An antibody against the helical face of FliT

The surface this antibody covers is mostly helical: a stretch leading into a short polar loop, and a longer stretch where a tryptophan sits among charged side chains. It belongs to the flagellar protein FliT from Aeromonadaceae.

The target: MTPLDELSELDTRLLAALQQPDSLEPGWLDQQLARRAALLARVIEQAQVSAEQASELVARSRRVKEAAEQTRQWFADRLARMQKGRRSVKAYQNIKRNQE

The starting antibody Fv: VH: EVQLQQSGPELVKPGASVKISCKASGYTFTDYNMNWVKQSHGKNLEWIGLIVPLNDNTRYNQKFKGKATLTVDKSSRTAYMELLSLTSEDSAVYYCARFDLVIPGFDVWGAGTTVTVSS VL: DIQMTQTTSSLSASLGDRVTISCRASQDVFKYLHWYQQKPDGTVNLLIFYTSKLASGVPSRFSGSGSGTDYSLTISNLEQEDIATYFCQQAFDSPFTFGGGTKLEIK

Predicted complex (target, then binder):
Amino acid sequence: MTPLDELSELDTRLLAALQQPDSLEPGWLDQQLARRAALLARVIEQAQVSAEQASELVARSRRVKEAAEQTRQWFADRLARMQKGRRSVKAYQNIKRNQE
Amino acid sequence: EVQLQQSGPELVKPGASVKISCKASGYTFTDYNMNWVKQSHGKNLEWIGLIVPLNDNTRYNQKFKGKATLTVDKSSRTAYMELLSLTSEDSAVYYCARFDLVIPGFDVWGAGTTVTVSS
Amino acid sequence: DIQMTQTTSSLSASLGDRVTISCRASQDVFKYLHWYQQKPDGTVNLLIFYTSKLASGVPSRFSGSGSGTDYSLTISNLEQEDIATYFCQQAFDSPFTFGGGTKLEIK
Repeated sequence: MTPLDELSELDTRLLAALQQPDSLEPGWLDQQLARRAALLARVIEQAQVSAEQASELVARSRRVKEAAEQTRQWFADRLARMQKGRRSVKAYQNIKRNQE
Repeated sequence: EVQLQQSGPELVKPGASVKISCKASGYTFTDYNMNWVKQSHGKNLEWIGLIVPLNDNTRYNQKFKGKATLTVDKSSRTAYMELLSLTSEDSAVYYCARFDLVIPGFDVWGAGTTVTVSS
Repeated sequence: DIQMTQTTSSLSASLGDRVTISCRASQDVFKYLHWYQQKPDGTVNLLIFYTSKLASGVPSRFSGSGSGTDYSLTISNLEQEDIATYFCQQAFDSPFTFGGGTKLEIK
């Protein structure tokens, strides 16, 4: 199996997993992106892709980057919800304590 | 042109099952998850669930677990929804809609499939 | 579940008017809020995604705004083709829920 084929298989699994981001952990995503970077470096080093393969790879790489960025933003927004919930509980506890 | 072609209207008896289809064309089927939406009485929209065509992973609105089953056939680029144990409350228009990771939202909808449950 | 409320169920306006349709979430949806147009024939189109971004091919007379729990869709310079029902949808937390819809008619 060529590095290009391995990269294409990784991207297929990655994009499918990103369609359900709430089942993913941030560490897993970072690990997959690191694996992707290593495979891409091997593809570039071999310099044996057609113009059509290169064009498809560029388009797919843009889609992967954009989906990953949106997934990271979604993780950040869910963390913000958790922190907002902590603040609301703390404010309620302070109100009850002050009324004592 | 990106299109989702849904199967025709269904008239079914209470207690029966129905399976409706949504055939995709004009795009790479495995790049988008497929969603199903119920519209009751011409107004209320409810998200039923989604399926990821590449790996058959599903996610359901808890309200529809046990009622709806989502499947795909990648070779025919067709998504299916089966509704079980039909009652009059299942009479509705059912839409399929694709979701894009990069431009979130249901950007392409089918025309809808009317399901009528009559005694 | 996050409840989405569109308090105005129907609305009449004149051609050329500016109309604002409101949508309220029961909790913060972090701008993961979309607007859909359903034409009288049942055809559904995405108008606005992520609060304020226009979907492909949508006229610039449509705009969206909001944050937290309060969101709105604005249609400036109403045209005959804008006769439709407008739905908001939150996509922050599963299940992805819709507002009850606002039916727009041109008088």

Every structure and binding outcome here is a prediction, with no measured affinity behind it. Antibody residues are marked heavy or light and numbered sequentially along each chain. Each step makes one or more swaps in the template, the best design so far.

Problem: What do heavy N33T, light F30Y and light F92W do together?

Solution: They bring a large predicted loss. In the template, heavy Asn33 hydrogen-bonds to target Gln19, while light Phe30 and Phe92 rest against target Asp77 and Arg81. The variant has no reliable modelled structure, so the cause is unclear. The template stays.

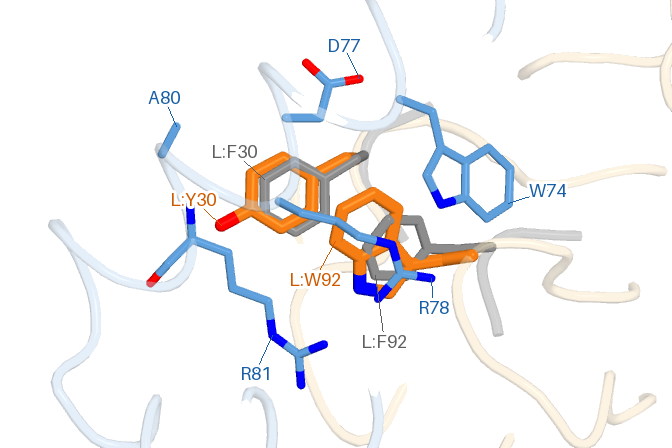
Light F92W and F30Y, with old side chains gray and new ones orange, beside target Trp74, Asp77, Arg78, Ala80 and Arg81 in blue. Throughout, dashed lines are the polar contacts of just the one model drawn; a bond that most other predictions lack is treated as absent in the text.

Problem: What about heavy N33S alone, in CDR-H1?

Solution: Predicted affinity increases. Serine keeps the packing and the hydrogen bond from its own backbone to target Gln19, but its side chain bonds to the glutamine's side chain, where asparagine reached the backbone. The smaller polar group may fit this spot better. This design becomes the template.

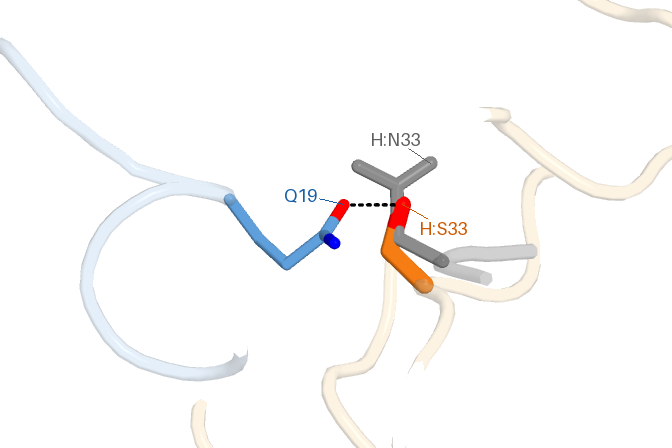
Heavy N33S beside target Gln19.

Problem: How does light D93T, in CDR-L3, fare?

Solution: Predicted affinity decreases sharply, and the swap is dropped. Light Asp93 forms salt bridges with target Arg78 and Arg81. The new complex cannot be modelled with confidence, but neutral threonine cannot pair with those charges, which probably explains the loss.

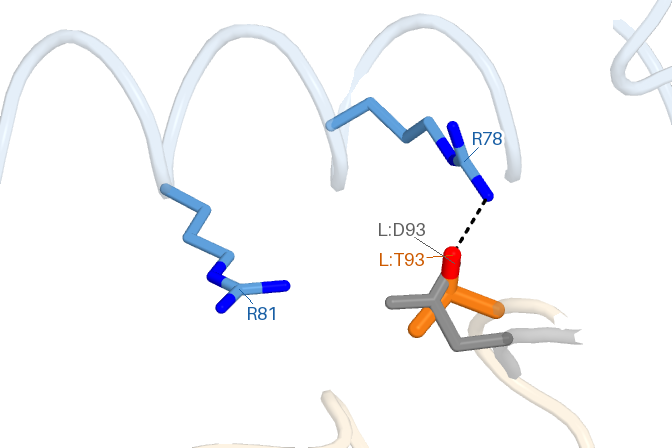
Light D93T beside target Arg78 and Arg81.

Problem: What follows from heavy D31N with heavy V102L?

Solution: The pair gives a predicted loss and is set aside. Heavy Asn31 keeps the backbone bond to target Gln19 but removes a negative charge. In CDR-H3, heavy Val102 touches target Arg63 and Glu66, whereas the longer leucine touches Glu66 and Ala67. Heavy Ser33 also loses its side-chain bond to target Gln19. Either swap could be responsible.

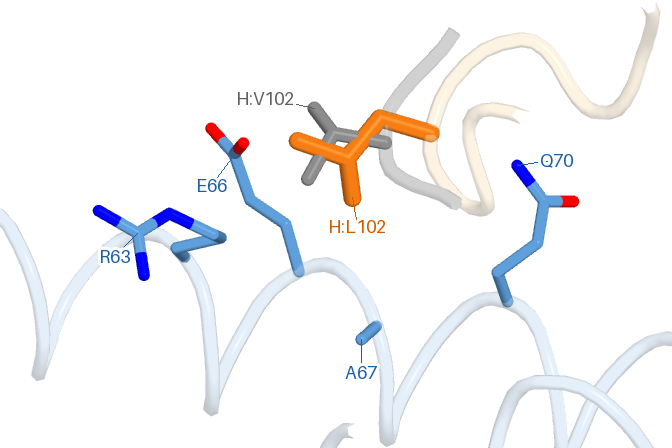
Heavy V102L with target Arg63, Glu66, Ala67 and Gln70.

Problem: What happens with heavy F99Q, heavy D100W and light Y32L?

Solution: The predicted loss is large, so the template stands. Heavy Phe99 only grazes the target, but heavy Asp100 pairs with target Arg63, and light Tyr32 packs against and hydrogen-bonds to target Trp74 and Asp77. Leucine lacks that ring and hydroxyl, and tryptophan adds bulk, though no dependable structure shows which matters.

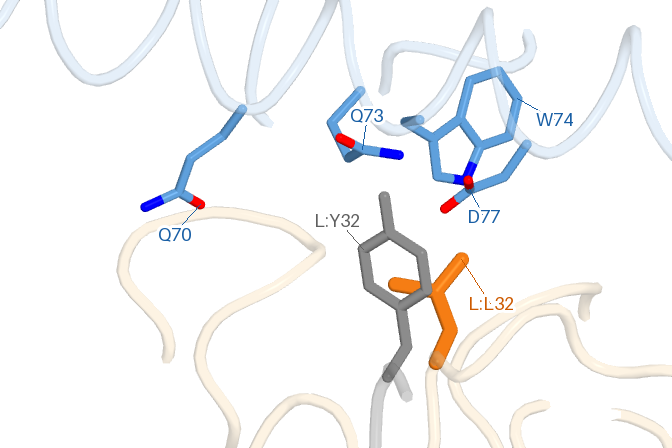
Light Y32L with target Gln70, Gln73, Trp74 and Asp77.

Problem: And heavy D100H by itself?

Solution: This is also a large predicted loss, and it is discarded. Histidine replaces the CDR-H3 salt bridge to target Arg63 with a bulkier, mostly neutral ring. Without a trustworthy model, this step cannot separate size from charge.

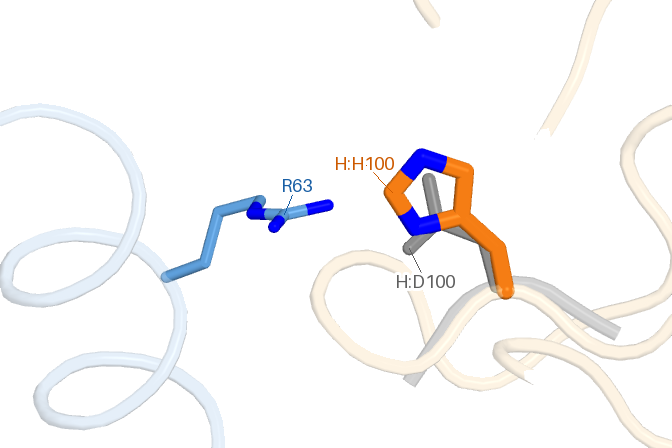
Heavy D100H beside target Arg63.

Problem: How do heavy L54I, light Y32R and light F92L combine?

Solution: Predicted affinity decreases steeply, and none is kept. Heavy Leu54 lies on target Thr12, Arg13 and Ala16, while both light-chain rings cover target Trp74 and Asp77. Removing the rings together may strip that patch of its packing, but the variant's placement is too uncertain to tell.

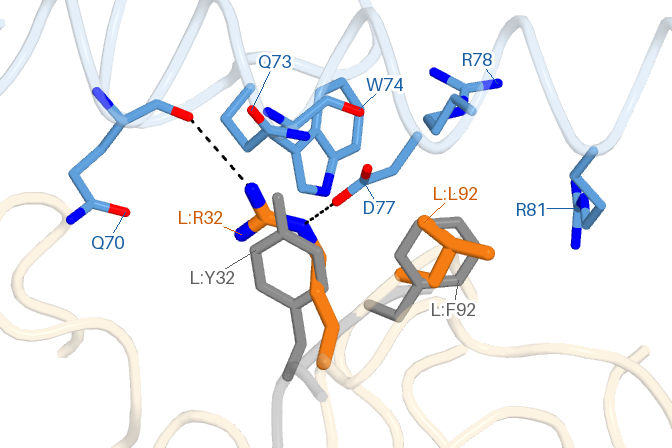
Light F92L and Y32R near target Trp74, Asp77, Arg78 and Arg81.

Problem: What comes of heavy S33T with heavy R59L?

Solution: A large predicted loss leaves the template as it is. Heavy Ser33 bonds to target Gln19, and heavy Arg59, in CDR-H2, makes a salt bridge to target Asp22 and a hydrogen bond to Ser23. Leucine can do neither of arginine's jobs, and threonine's extra methyl may crowd the glutamine. No reliable structure confirms either idea.

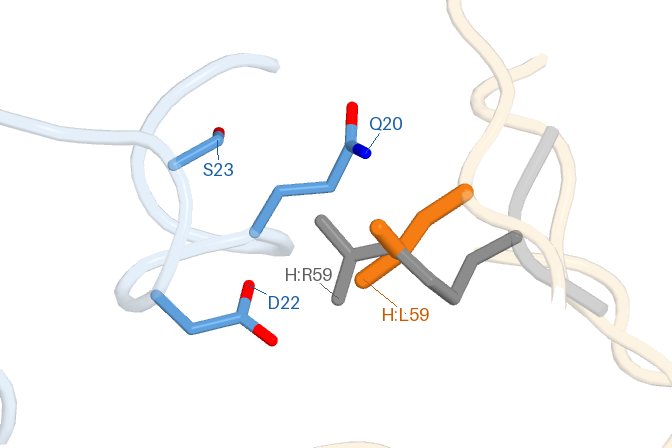
Heavy R59L with target Gln20, Asp22 and Ser23.

Problem: What do heavy D100A and light S94R do?

Solution: They yield a predicted gain, and both enter the template. Heavy Ala100 gives up the salt bridge to target Arg63, heavy Tyr32 loses its hold on that arginine, and heavy Ser33 loses its side-chain bond to target Gln19. In return, the backbone of heavy Thr30 bonds to Gln19, and light Arg94 brushes target Gln19, Pro21 and Asp22, where serine had no stable contact.

These contacts do not readily explain the gain, although arginine may suit the nearby acid. The heavy Asp100 salt bridge is dispensable here, suggesting that bulk contributed to histidine's loss.

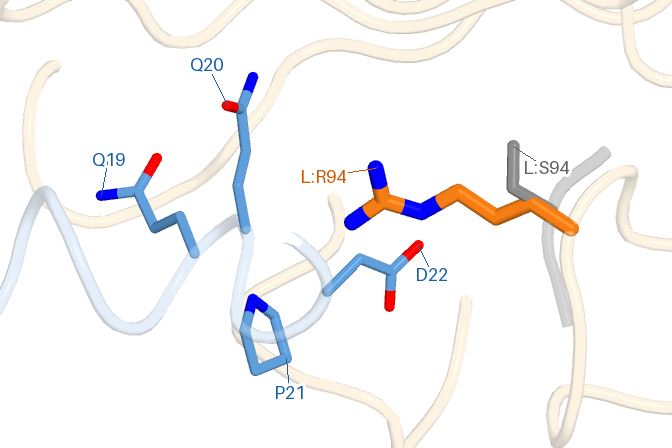
Light S94R with target Gln19, Gln20, Pro21 and Asp22.

Problem: What is the effect of heavy I103V, in CDR-H3?

Solution: Predicted affinity decreases greatly, so isoleucine stays. It leans on target Gln70, while valine, one carbon smaller, makes no lasting contact. A new backbone bond from heavy Val102 to that glutamine apparently does not compensate.

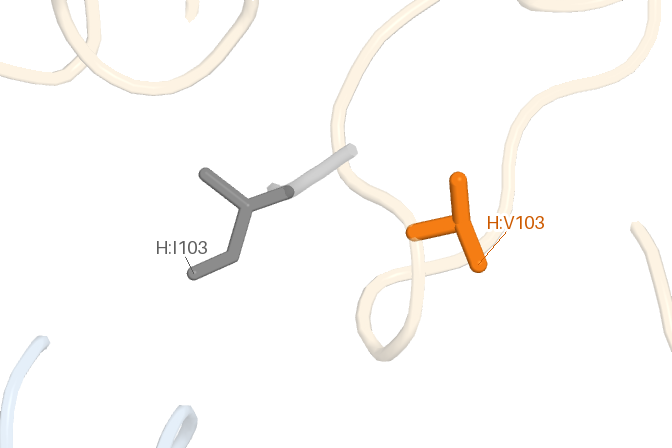
Heavy I103V, with the old binder laid onto the new pose and no target residue close enough to draw.

Problem: Where do heavy D31E and heavy L101I lead?

Solution: Predicted affinity is essentially unchanged, and the template is retained. Heavy Glu31 preserves the backbone bond to target Gln19 and the salt bridge to Arg63. Heavy Ile101 still meets target Ala67 and Gln70, trading Leu18 for Pro21. Some contacts with target Gln19 disappear elsewhere, but similar chemistry seems tolerated in this pair.

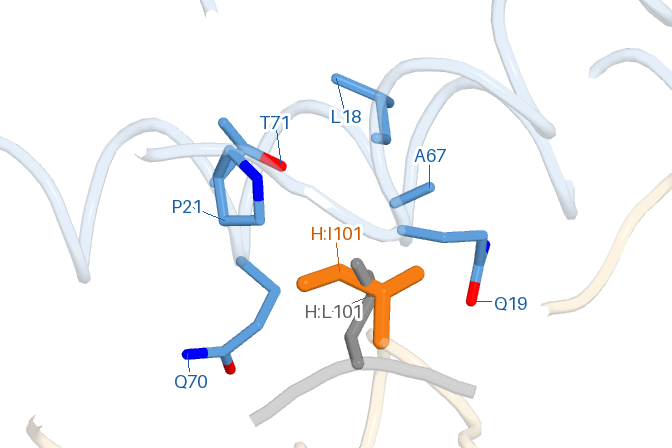
Heavy L101I among target Leu18, Pro21, Ala67 and Gln70.

Problem: How does heavy I103V behave alongside heavy F106M?

Solution: The result is a predicted loss, and neither swap is adopted. This time valine does reach target Gln70, and heavy position 106 has no stable target contact before or after. Heavy Leu101 slips off target Ala67 while the light chain gains hydrogen bonds, so the contacts offer no clear explanation.

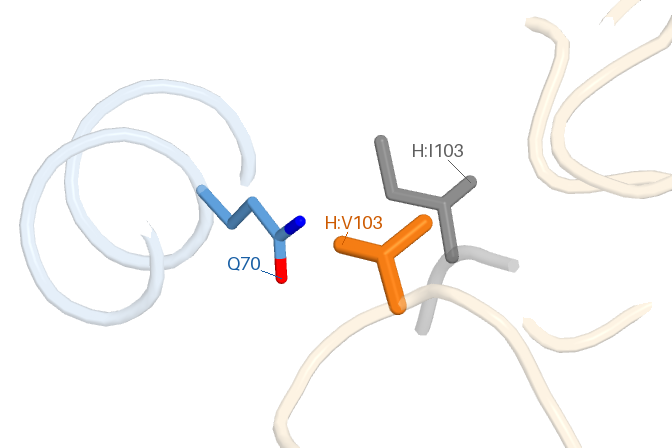
Heavy I103V beside target Gln70.

Problem: What about heavy F99M, heavy I103V and light F30Y?

Solution: Predicted affinity increases, making this the template. Heavy Val103 packs against target Gln70 and adds a backbone hydrogen bond to it. Light Tyr30 keeps target Asp77 and Arg81 but leaves Ala80, and heavy position 99 stays out of steady contact. Since valine alone gave a predicted loss, its companions may change how CDR-H3 sits, but no single swap can take the credit.

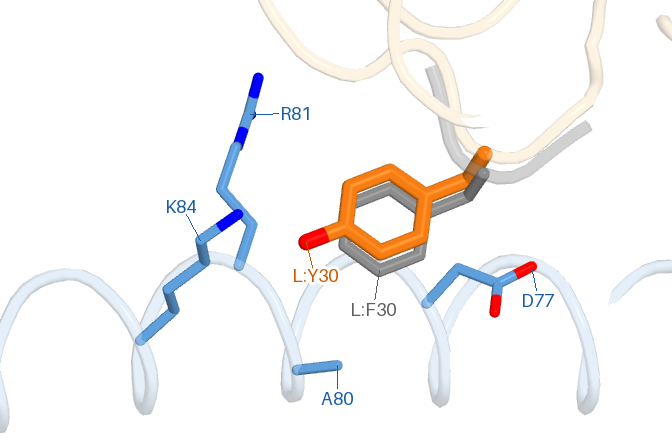
Light F30Y with target Asp77, Ala80, Arg81 and Lys84.

Problem: What happens with heavy L54Q and light F92I?

Solution: Predicted affinity holds about level, and the template stays. Glutamine covers target Thr12 and Ala16 as leucine does. Isoleucine keeps the packing against target Asp77, Arg78 and Arg81, with its backbone bond moving from Trp74 to Arg78. A ring therefore seems optional at light position 92.

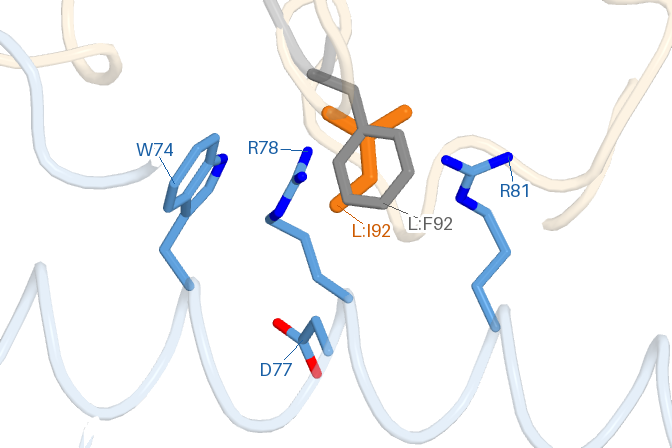
Light F92I with target Trp74, Asp77, Arg78 and Arg81.

Problem: How do heavy P53A, heavy A100G and light Y32L fare?

Solution: They produce a large predicted loss and are left out. Heavy Pro53 and Ala100 only skim the target near Gln19, though replacing them could loosen their loops. Leucine cannot make the side-chain hydrogen bonds of light Tyr32 to target Asp77 and the Trp74 backbone. With no credible structure, the cause stays open.

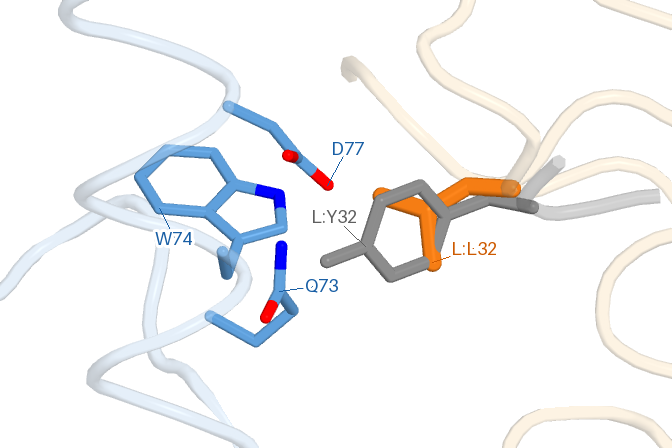
Light Y32L with target Gln73, Trp74 and Asp77.

The best design carries heavy N33S, F99M, D100A and I103V with light F30Y and S94R. It shows a large predicted gain over the start, and its interface is modelled with moderate confidence.

Its sequence: VH: EVQLQQSGPELVKPGASVKISCKASGYTFTDYSMNWVKQSHGKNLEWIGLIVPLNDNTRYNQKFKGKATLTVDKSSRTAYMELLSLTSEDSAVYYCARMALVVPGFDVWGAGTTVTVSS VL: DIQMTQTTSSLSASLGDRVTISCRASQDVYKYLHWYQQKPDGTVNLLIFYTSKLASGVPSRFSGSGSGTDYSLTISNLEQEDIATYFCQQAFDRPFTFGGGTKLEIK

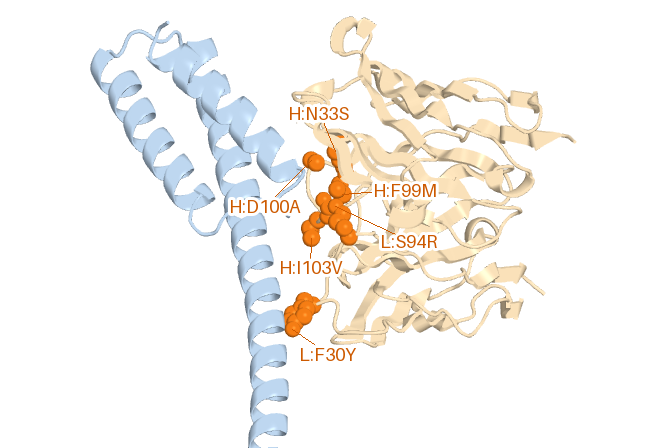
The whole final complex, with the target pale blue, the binder pale orange and side chains that differ from the start as orange spheres.

What does FliT want from a binder? Along the target helix from Trp74 to Arg81, the predictions favor an acid at light 93, tyrosine at light 32, an aromatic ring at light 30 and a sizeable hydrophobic side chain at light 92. Around target Gln19 and the adjoining loop, they favor serine at heavy 33 and arginines at heavy 59 and light 94. Near target Arg63, Ala67 and Gln70, they favor an acid at heavy 31 and aliphatic side chains at heavy 101 and 103, with alanine at heavy 100. Many of these preferences rest on combined swaps.

The predictions argue against removing the charge at light 93, putting a bulky ring at heavy 100, or shortening heavy 103 on its own. Replacing light Tyr32 also looks risky: every combination that does so ends in a large predicted loss.